# Substitutions in a nanobody against a Trichinella cystatin

The target is the cystatin domain-containing protein of Trichinella pseudospiralis.

Target sequence: MKLMYCILVVLLLAFNEAQEEEDSAPQIGMTGGTLRYDVSDQVVQEKVRKGVFEWDKRRNDGKYHLLQYAVEGSRSGILSSFKILLADAVCSVRTDVFNRYEDVYSHCTRRGSPRECVLEFRYLDERNSEVEC

Starting nanobody, numbered sequentially along the chain: QVQLVETGGGLVQAGGSLRLSCAASGSTFGIKVMGWFRQAPGKEREFVATINPEFGVTYYADSVKGRFTISRDNGKNMVYLQMHSLKPEDTAIYYCAASLGIRLKTVEEAHYWGQGTQVTVSS

All structures and binding outcomes here are computer predictions, not measurements.

## 1. Val57Lys + Ile102Asn

In the starting design, our first baseline, Val57 in CDR2 rests against target Lys83, Glu116 and Val118, while Ile102 in CDR3 lies against target Glu120, Glu130, Val131 and Glu132. In predicted binding, the baseline has a large advantage over Val57Lys + Ile102Asn.

The model cannot place this variant reliably. Both sites trade a branched hydrocarbon for a polar group, which probably spoils their fit against the target's strands, but the pair doesn't reveal which loss matters more.

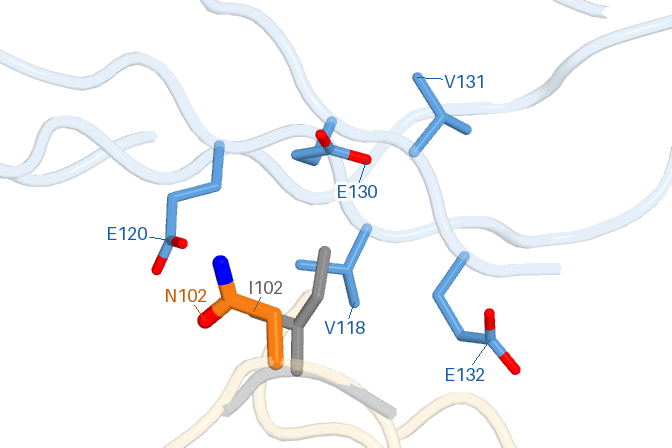
Ile102Asn overlaid on the baseline pose, with the old side chain gray, the new one orange, and target Val118, Glu120 and Glu130 to Glu132 blue. Here and below, any dashes link polar atoms that lie close in one sampled model; the text goes by what most predictions agree on, which may be fewer bonds.

## 2. Thr28Val + Phe29Arg

In the binder's CDR1, Thr28 has no lasting contact with the target and Phe29 only grazes target Ser76. For binding, Thr28Val + Phe29Arg is predicted to be beneficial, and it becomes the baseline.

Val28 now lies against target Pro26, Gln27 and Ile28, and Arg29 against target Pro26 and Met30. Binder Met34 and Pro53 also pick up target Ile28, and framework Asn77 meets target Gln27. The gain likely comes from engaging this largely nonpolar target loop, though neither substitution can be credited alone.

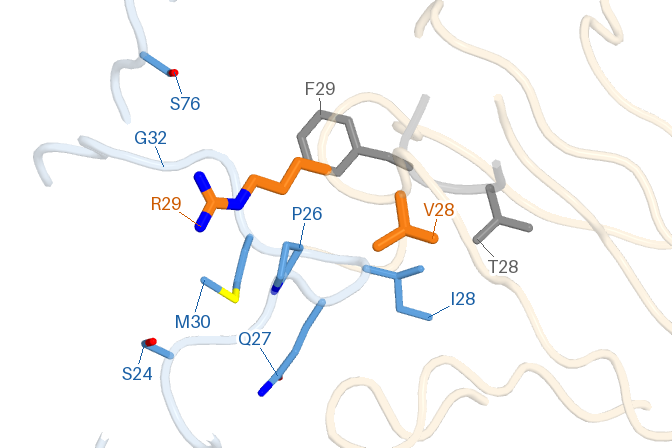
Thr28Val + Phe29Arg, with target residues including Pro26, Gln27, Ile28, Met30 and Ser76.

## 3. Asn52His

Asn52 in CDR2 sits against target Val118. The Asn52His form of the binder is predicted to grip the target less tightly, so Asn52 stays.

His52 still touches Val118, so the contacts don't explain the drop. The ring may simply fit less well than the smaller amide.

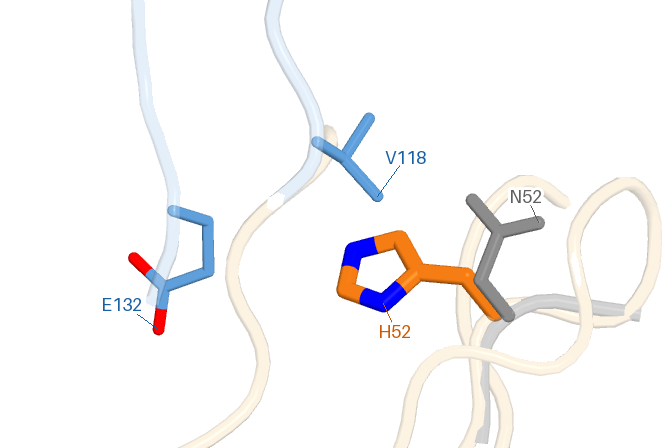
Asn52His, with target Val118 and Glu132.

## 4. Glu54Tyr

Glu54 in CDR2 forms a salt bridge with target Arg36, hydrogen bonds to target Ser74 and touches target Gly29. From what the model says, Glu54Tyr likely diminishes binding greatly, and it is dropped.

Tyr54 only skims target Gly29, Met30, Thr34 and Ser74. Binder Ile31 gains contact with target Ile28, while binder Asn77 loses target Gln27. The likely cost is the carboxylate, since a neutral ring cannot replace its charge pairing with arginine.

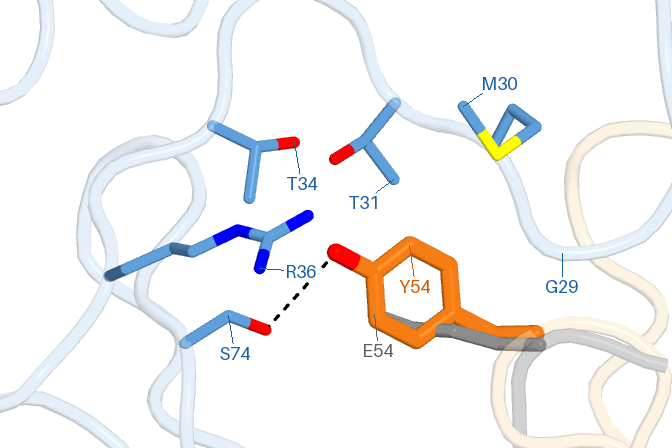
Glu54Tyr, with target residues including Gly29, Met30, Thr34, Arg36 and Ser74.

## 5. Phe55Ile

Phe55 in CDR2 nestles among target Glu72, Ser81, Phe82, Lys83 and Val118, with a backbone hydrogen bond to Lys83. If the binder is given Phe55Ile, it is expected to bind far worse, so the baseline stands.

No dependable binding geometry emerges. Isoleucine is hydrophobic too, which suggests that this patch of sheet needs the breadth and flatness of a ring.

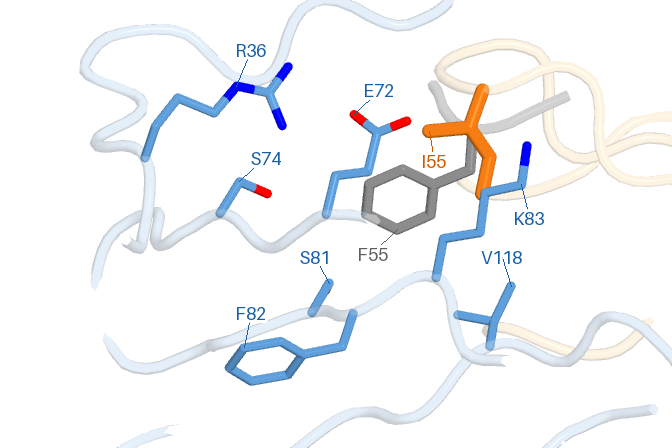
Phe55Ile overlaid on the baseline pose, with target residues including Glu72, Ser81, Phe82, Lys83 and Val118.

## 6. Glu54Leu + Phe55Leu

Here leucine replaces both binder Glu54, the partner of target Arg36 and Ser74, and binder Phe55, which covers the patch around target Phe82. Set against the baseline, Glu54Leu + Phe55Leu falls far behind in predicted binding and is discarded.

The model finds no convincing placement. Leucine offers neither a charge nor an aromatic face, and either loss could account for the result.

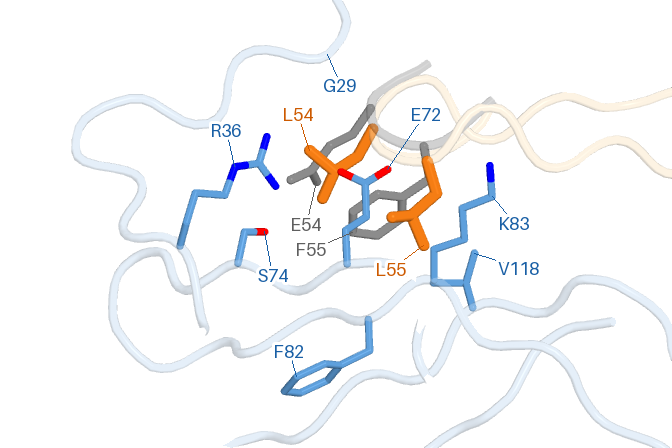
Glu54Leu + Phe55Leu overlaid on the baseline pose, with target residues including Arg36, Ser74, Phe82 and Lys83.

## 7. Asn52Arg

Binder Asn52, next to target Val118, now becomes a long, positively charged residue. For predicted binding, Asn52Arg is very harmful, and it is not kept.

The complex is too uncertain to read contacts from. With histidine worse and arginine far worse, limited room at this position is a reasonable inference.

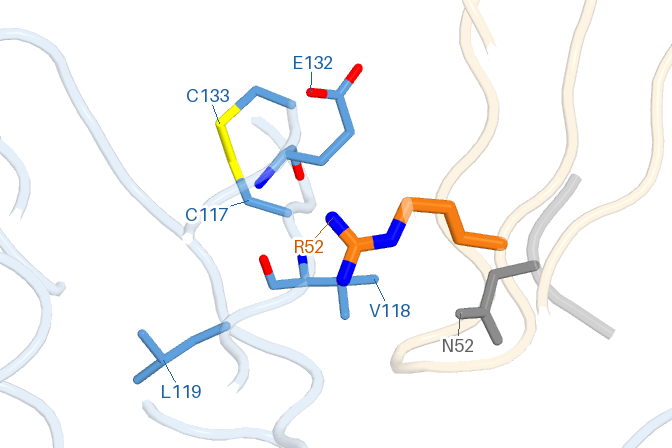
Asn52Arg overlaid on the baseline pose, with target Cys117 to Leu119, Glu132 and Cys133.

## 8. Glu54Ser

This variant puts a small polar residue in place of binder Glu54, which reaches target Gly29, Arg36 and Ser74. The Glu54Ser form is modelled as gripping the target far less tightly, so glutamate remains.

Its position on the target is uncertain. Serine can hydrogen bond, but it is short and uncharged. Together with the tyrosine result, this suggests that a hydroxyl is no substitute for an acid that reaches Arg36.

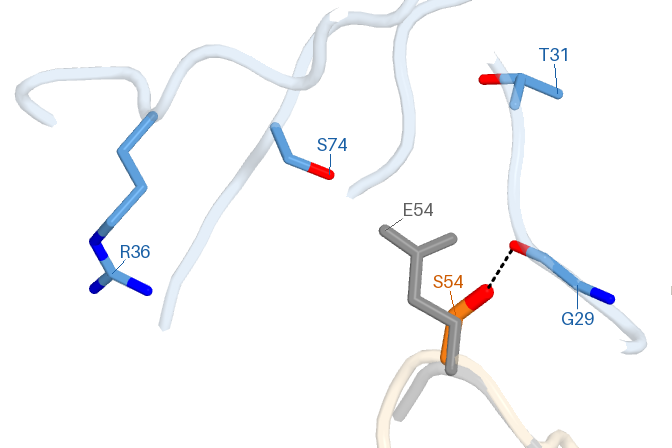
Glu54Ser, with target Gly29, Thr31, Arg36 and Ser74.

## 9. Phe55Glu

The ring of binder Phe55 has both charged and nonpolar neighbours, including target Glu72, Lys83 and Val118. According to the model, Phe55Glu likely weakens binding sharply, and the baseline is unchanged.

The variant has no reliable docked arrangement. Glutamate could in principle pair with Lys83, but it gives up the ring's surface and would bring a negative charge near Glu72.

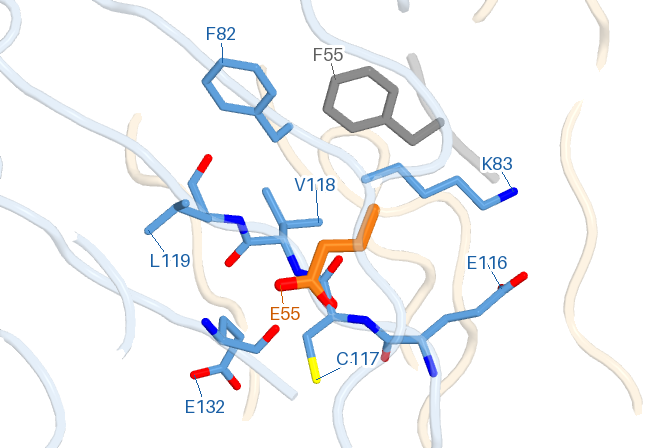
Phe55Glu overlaid on the baseline pose, with target residues including Phe82, Lys83, Glu116 and Val118.

## 10. Phe55Val + Gly56Glu

Binder Phe55 covers the patch around target Phe82 and Lys83, while its CDR2 neighbour Gly56 just brushes target Glu116. Given Phe55Val + Gly56Glu, the binder is expected to bind far worse, and neither is carried forward.

Again the model cannot settle on a placement. Losing the ring is probably enough, judging by the single substitutions at 55. An acid near Glu116 may add repulsion, but Gly56Glu is not isolated here.

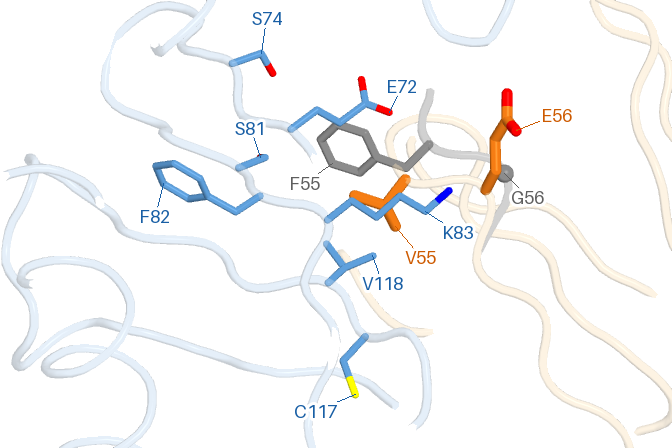
Phe55Val + Gly56Glu overlaid on the baseline pose, with target residues including Glu72, Phe82, Lys83 and Val118.

## 11. Pro53Lys + Ile102Leu

Pro53 in CDR2 touches target Ile28, and Ile102 in CDR3 lies against target Glu120 and Glu130 to Glu132. Pro53Lys + Ile102Leu versus the baseline is roughly a tie in predicted binding, so the baseline stays.

The binder shifts on the target. Leu102 contacts target Val118, Glu120, Glu130 and Glu132, while Lys53 finds no stable partner. Binder Val28 loses target Gln27 and Ile28, and binder Met34 also loses Ile28. Leucine looks like a workable stand-in for isoleucine, although opposing effects of the two substitutions could be cancelling.

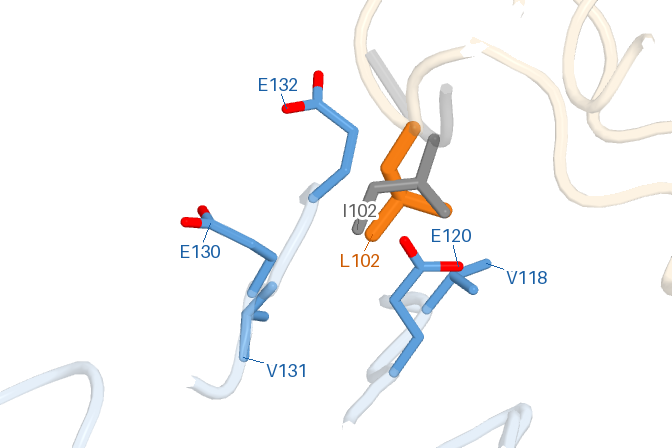
Ile102Leu, with target Val118, Glu120 and Glu130 to Glu132.

## 12. Ile102Ala

Binder Ile102, which spans target Glu120 and Glu130 to Glu132, has its side chain shortened to a methyl group. For binding, Ile102Ala is computed to be very harmful, and isoleucine is retained.

No trustworthy complex results. This single substitution suggests that nonpolar bulk matters here. Even among glutamates that makes sense, because their methylene groups offer a surface for a hydrocarbon side chain.

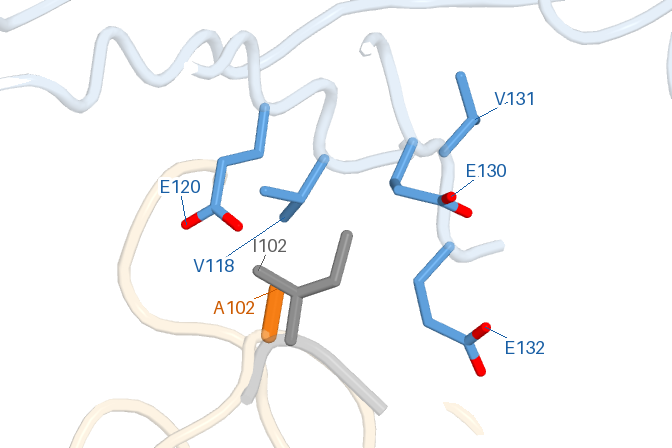
Ile102Ala overlaid on the baseline pose, with target Val118, Glu120 and Glu130 to Glu132.

## 13. Pro53Leu

Binder Pro53, in contact with target Ile28, now changes on its own. The Pro53Leu form is predicted to grip the target more tightly, and the substitution joins Thr28Val + Phe29Arg in the baseline.

Leu53 touches the same Ile28, so no new partner at this position explains the gain. Leucine may cover that nonpolar side chain more fully, or removing proline may let CDR2 settle more comfortably.

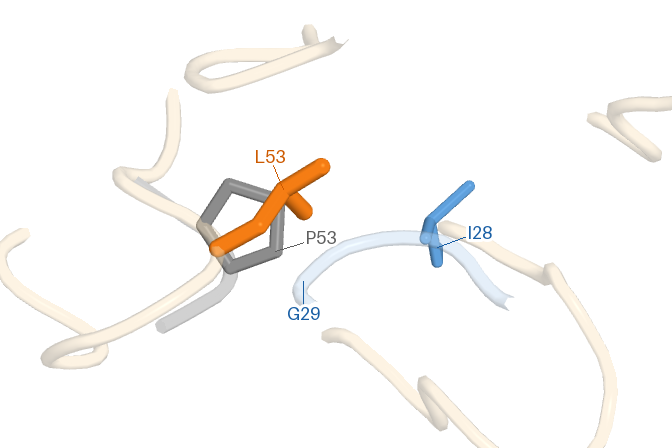
Pro53Leu, with target Ile28 and Gly29.

## 14. Tyr59Lys + Arg103Tyr

Tyr59 in CDR2 lies against target Glu132 and Cys133 and hydrogen bonds to the Glu132 backbone. Arg103 in CDR3 forms salt bridges with target Glu130 and Glu132 and hydrogen bonds to the backbone of target Val131. Going by the model, Tyr59Lys + Arg103Tyr likely has little effect on binding, and it is not adopted.

Lys59 keeps Cys133 and hydrogen bonds to the backbone of target Glu116. Tyr103 lies along Glu130 to Glu132 and retains the Val131 bond, while binder Asn77 loses a hydrogen bond to the backbone of target Pro26. The salt bridges of Arg103 seem replaceable in this pairing, perhaps because the new contacts compensate.

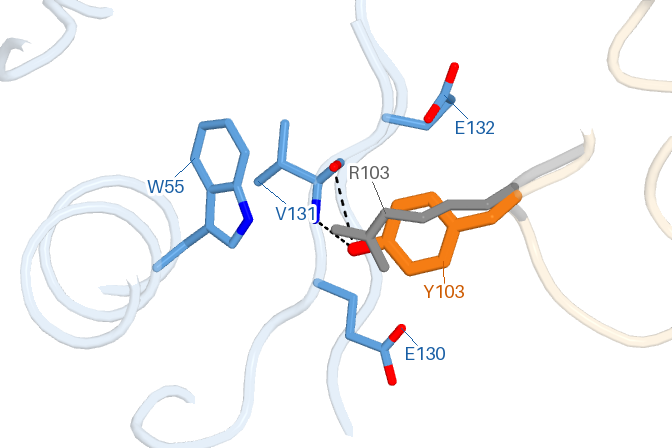
Arg103Tyr, with target Trp55 and Glu130 to Glu132.

## 15. Lys32Val

Lys32 in CDR1 forms a salt bridge with target Glu120. If the binder receives Lys32Val, it is predicted to bind far worse, so lysine stays.

Val32 makes no persistent contact with the target. It is short and neutral, and the missing salt bridge is the likely cause.

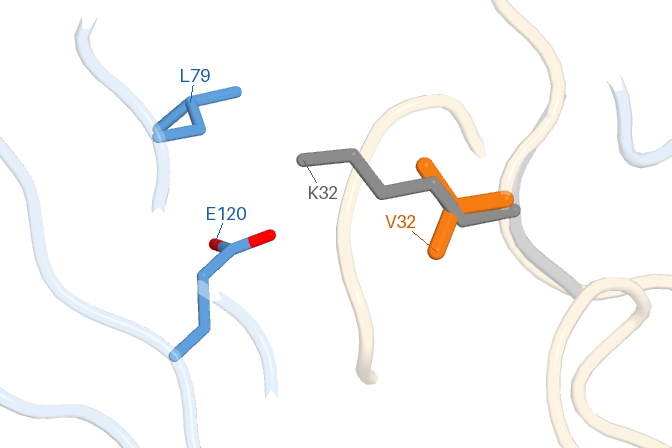
Lys32Val, with target Leu79 and Glu120.

## 16. Leu53Glu + Ile102Arg

Binder Leu53 rests on target Ile28, and binder Ile102 on target Glu120 and Glu130 to Glu132. Between Leu53Glu + Ile102Arg and the baseline, predicted binding strongly favors the baseline, which is kept.

The model cannot position this variant with any certainty. Arginine might seem suited to an acidic patch, but both substitutions put charge where a hydrocarbon made contact. Either or both could be responsible.

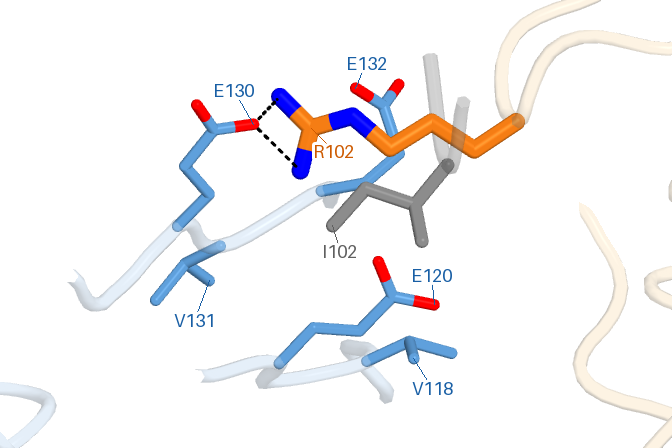
Ile102Arg overlaid on the baseline pose, with target Val118, Glu120 and Glu130 to Glu132.

## 17. Lys32Arg

Binder Lys32, the partner of target Glu120, exchanges its amine for a guanidinium group. For predicted binding, Lys32Arg is essentially inconsequential, and the baseline keeps lysine.

Arg32 forms the same salt bridge. Read alongside Lys32Val, this suggests that the position needs a positive charge on a long side chain, and either residue supplies it.

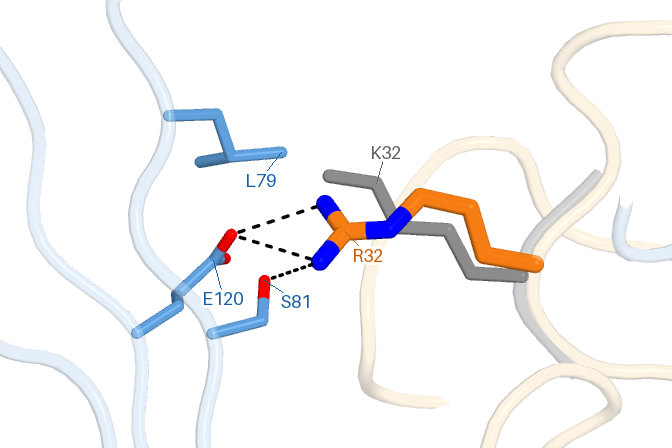
Lys32Arg, with target Leu79, Ser81 and Glu120.

## The final design and what the target wants

The best design carries Thr28Val + Phe29Arg + Pro53Leu. It is predicted to bind far better than the starting nanobody, with a confidently modelled interface.

Final sequence: QVQLVETGGGLVQAGGSLRLSCAASGSVRGIKVMGWFRQAPGKEREFVATINLEFGVTYYADSVKGRFTISRDNGKNMVYLQMHSLKPEDTAIYYCAASLGIRLKTVEEAHYWGQGTQVTVSS

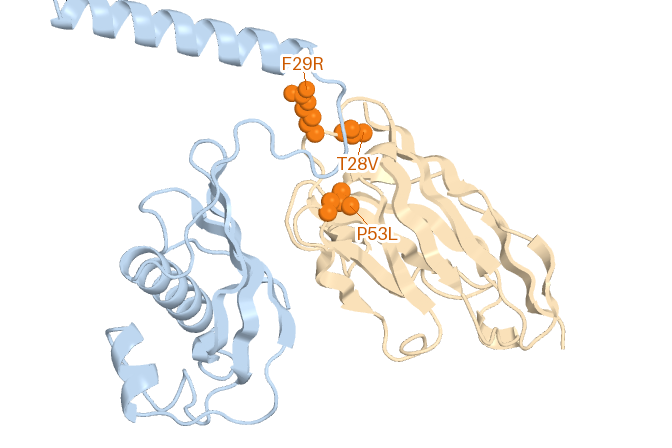
The final complex, with the target pale blue, the binder pale orange, and the side chains from Thr28Val, Phe29Arg and Pro53Leu as orange spheres.

The predictions favor a binder that preserves its hold on the target's strands. That means an aromatic ring at binder position 55 for the patch around target Phe82, and a bulky aliphatic residue at 102 beside target Glu120 and Glu130 to Glu132. It also means glutamate at 54 for target Arg36 and Ser74, lysine or arginine at 32 for target Glu120, and a compact asparagine at 52. Binder positions 59 and 103 look more permissive, on the evidence of one paired change.

The predicted gains come at the target loop from Pro26 to Met30. Binder Val28 and Arg29, tested only together, lie along it, and nonpolar Leu53 meets target Ile28. Binder Met34 and framework Asn74 and Asn77 touch the same loop.

The predictions argue against enlarging binder residue 52, removing the charge at 32 or 54, replacing the ring at 55 with an aliphatic or acidic side chain, and shrinking 102. Polar or charged residues at 57 and 102, and acids at 53 and 56, also look risky, though they appear only in paired substitutions.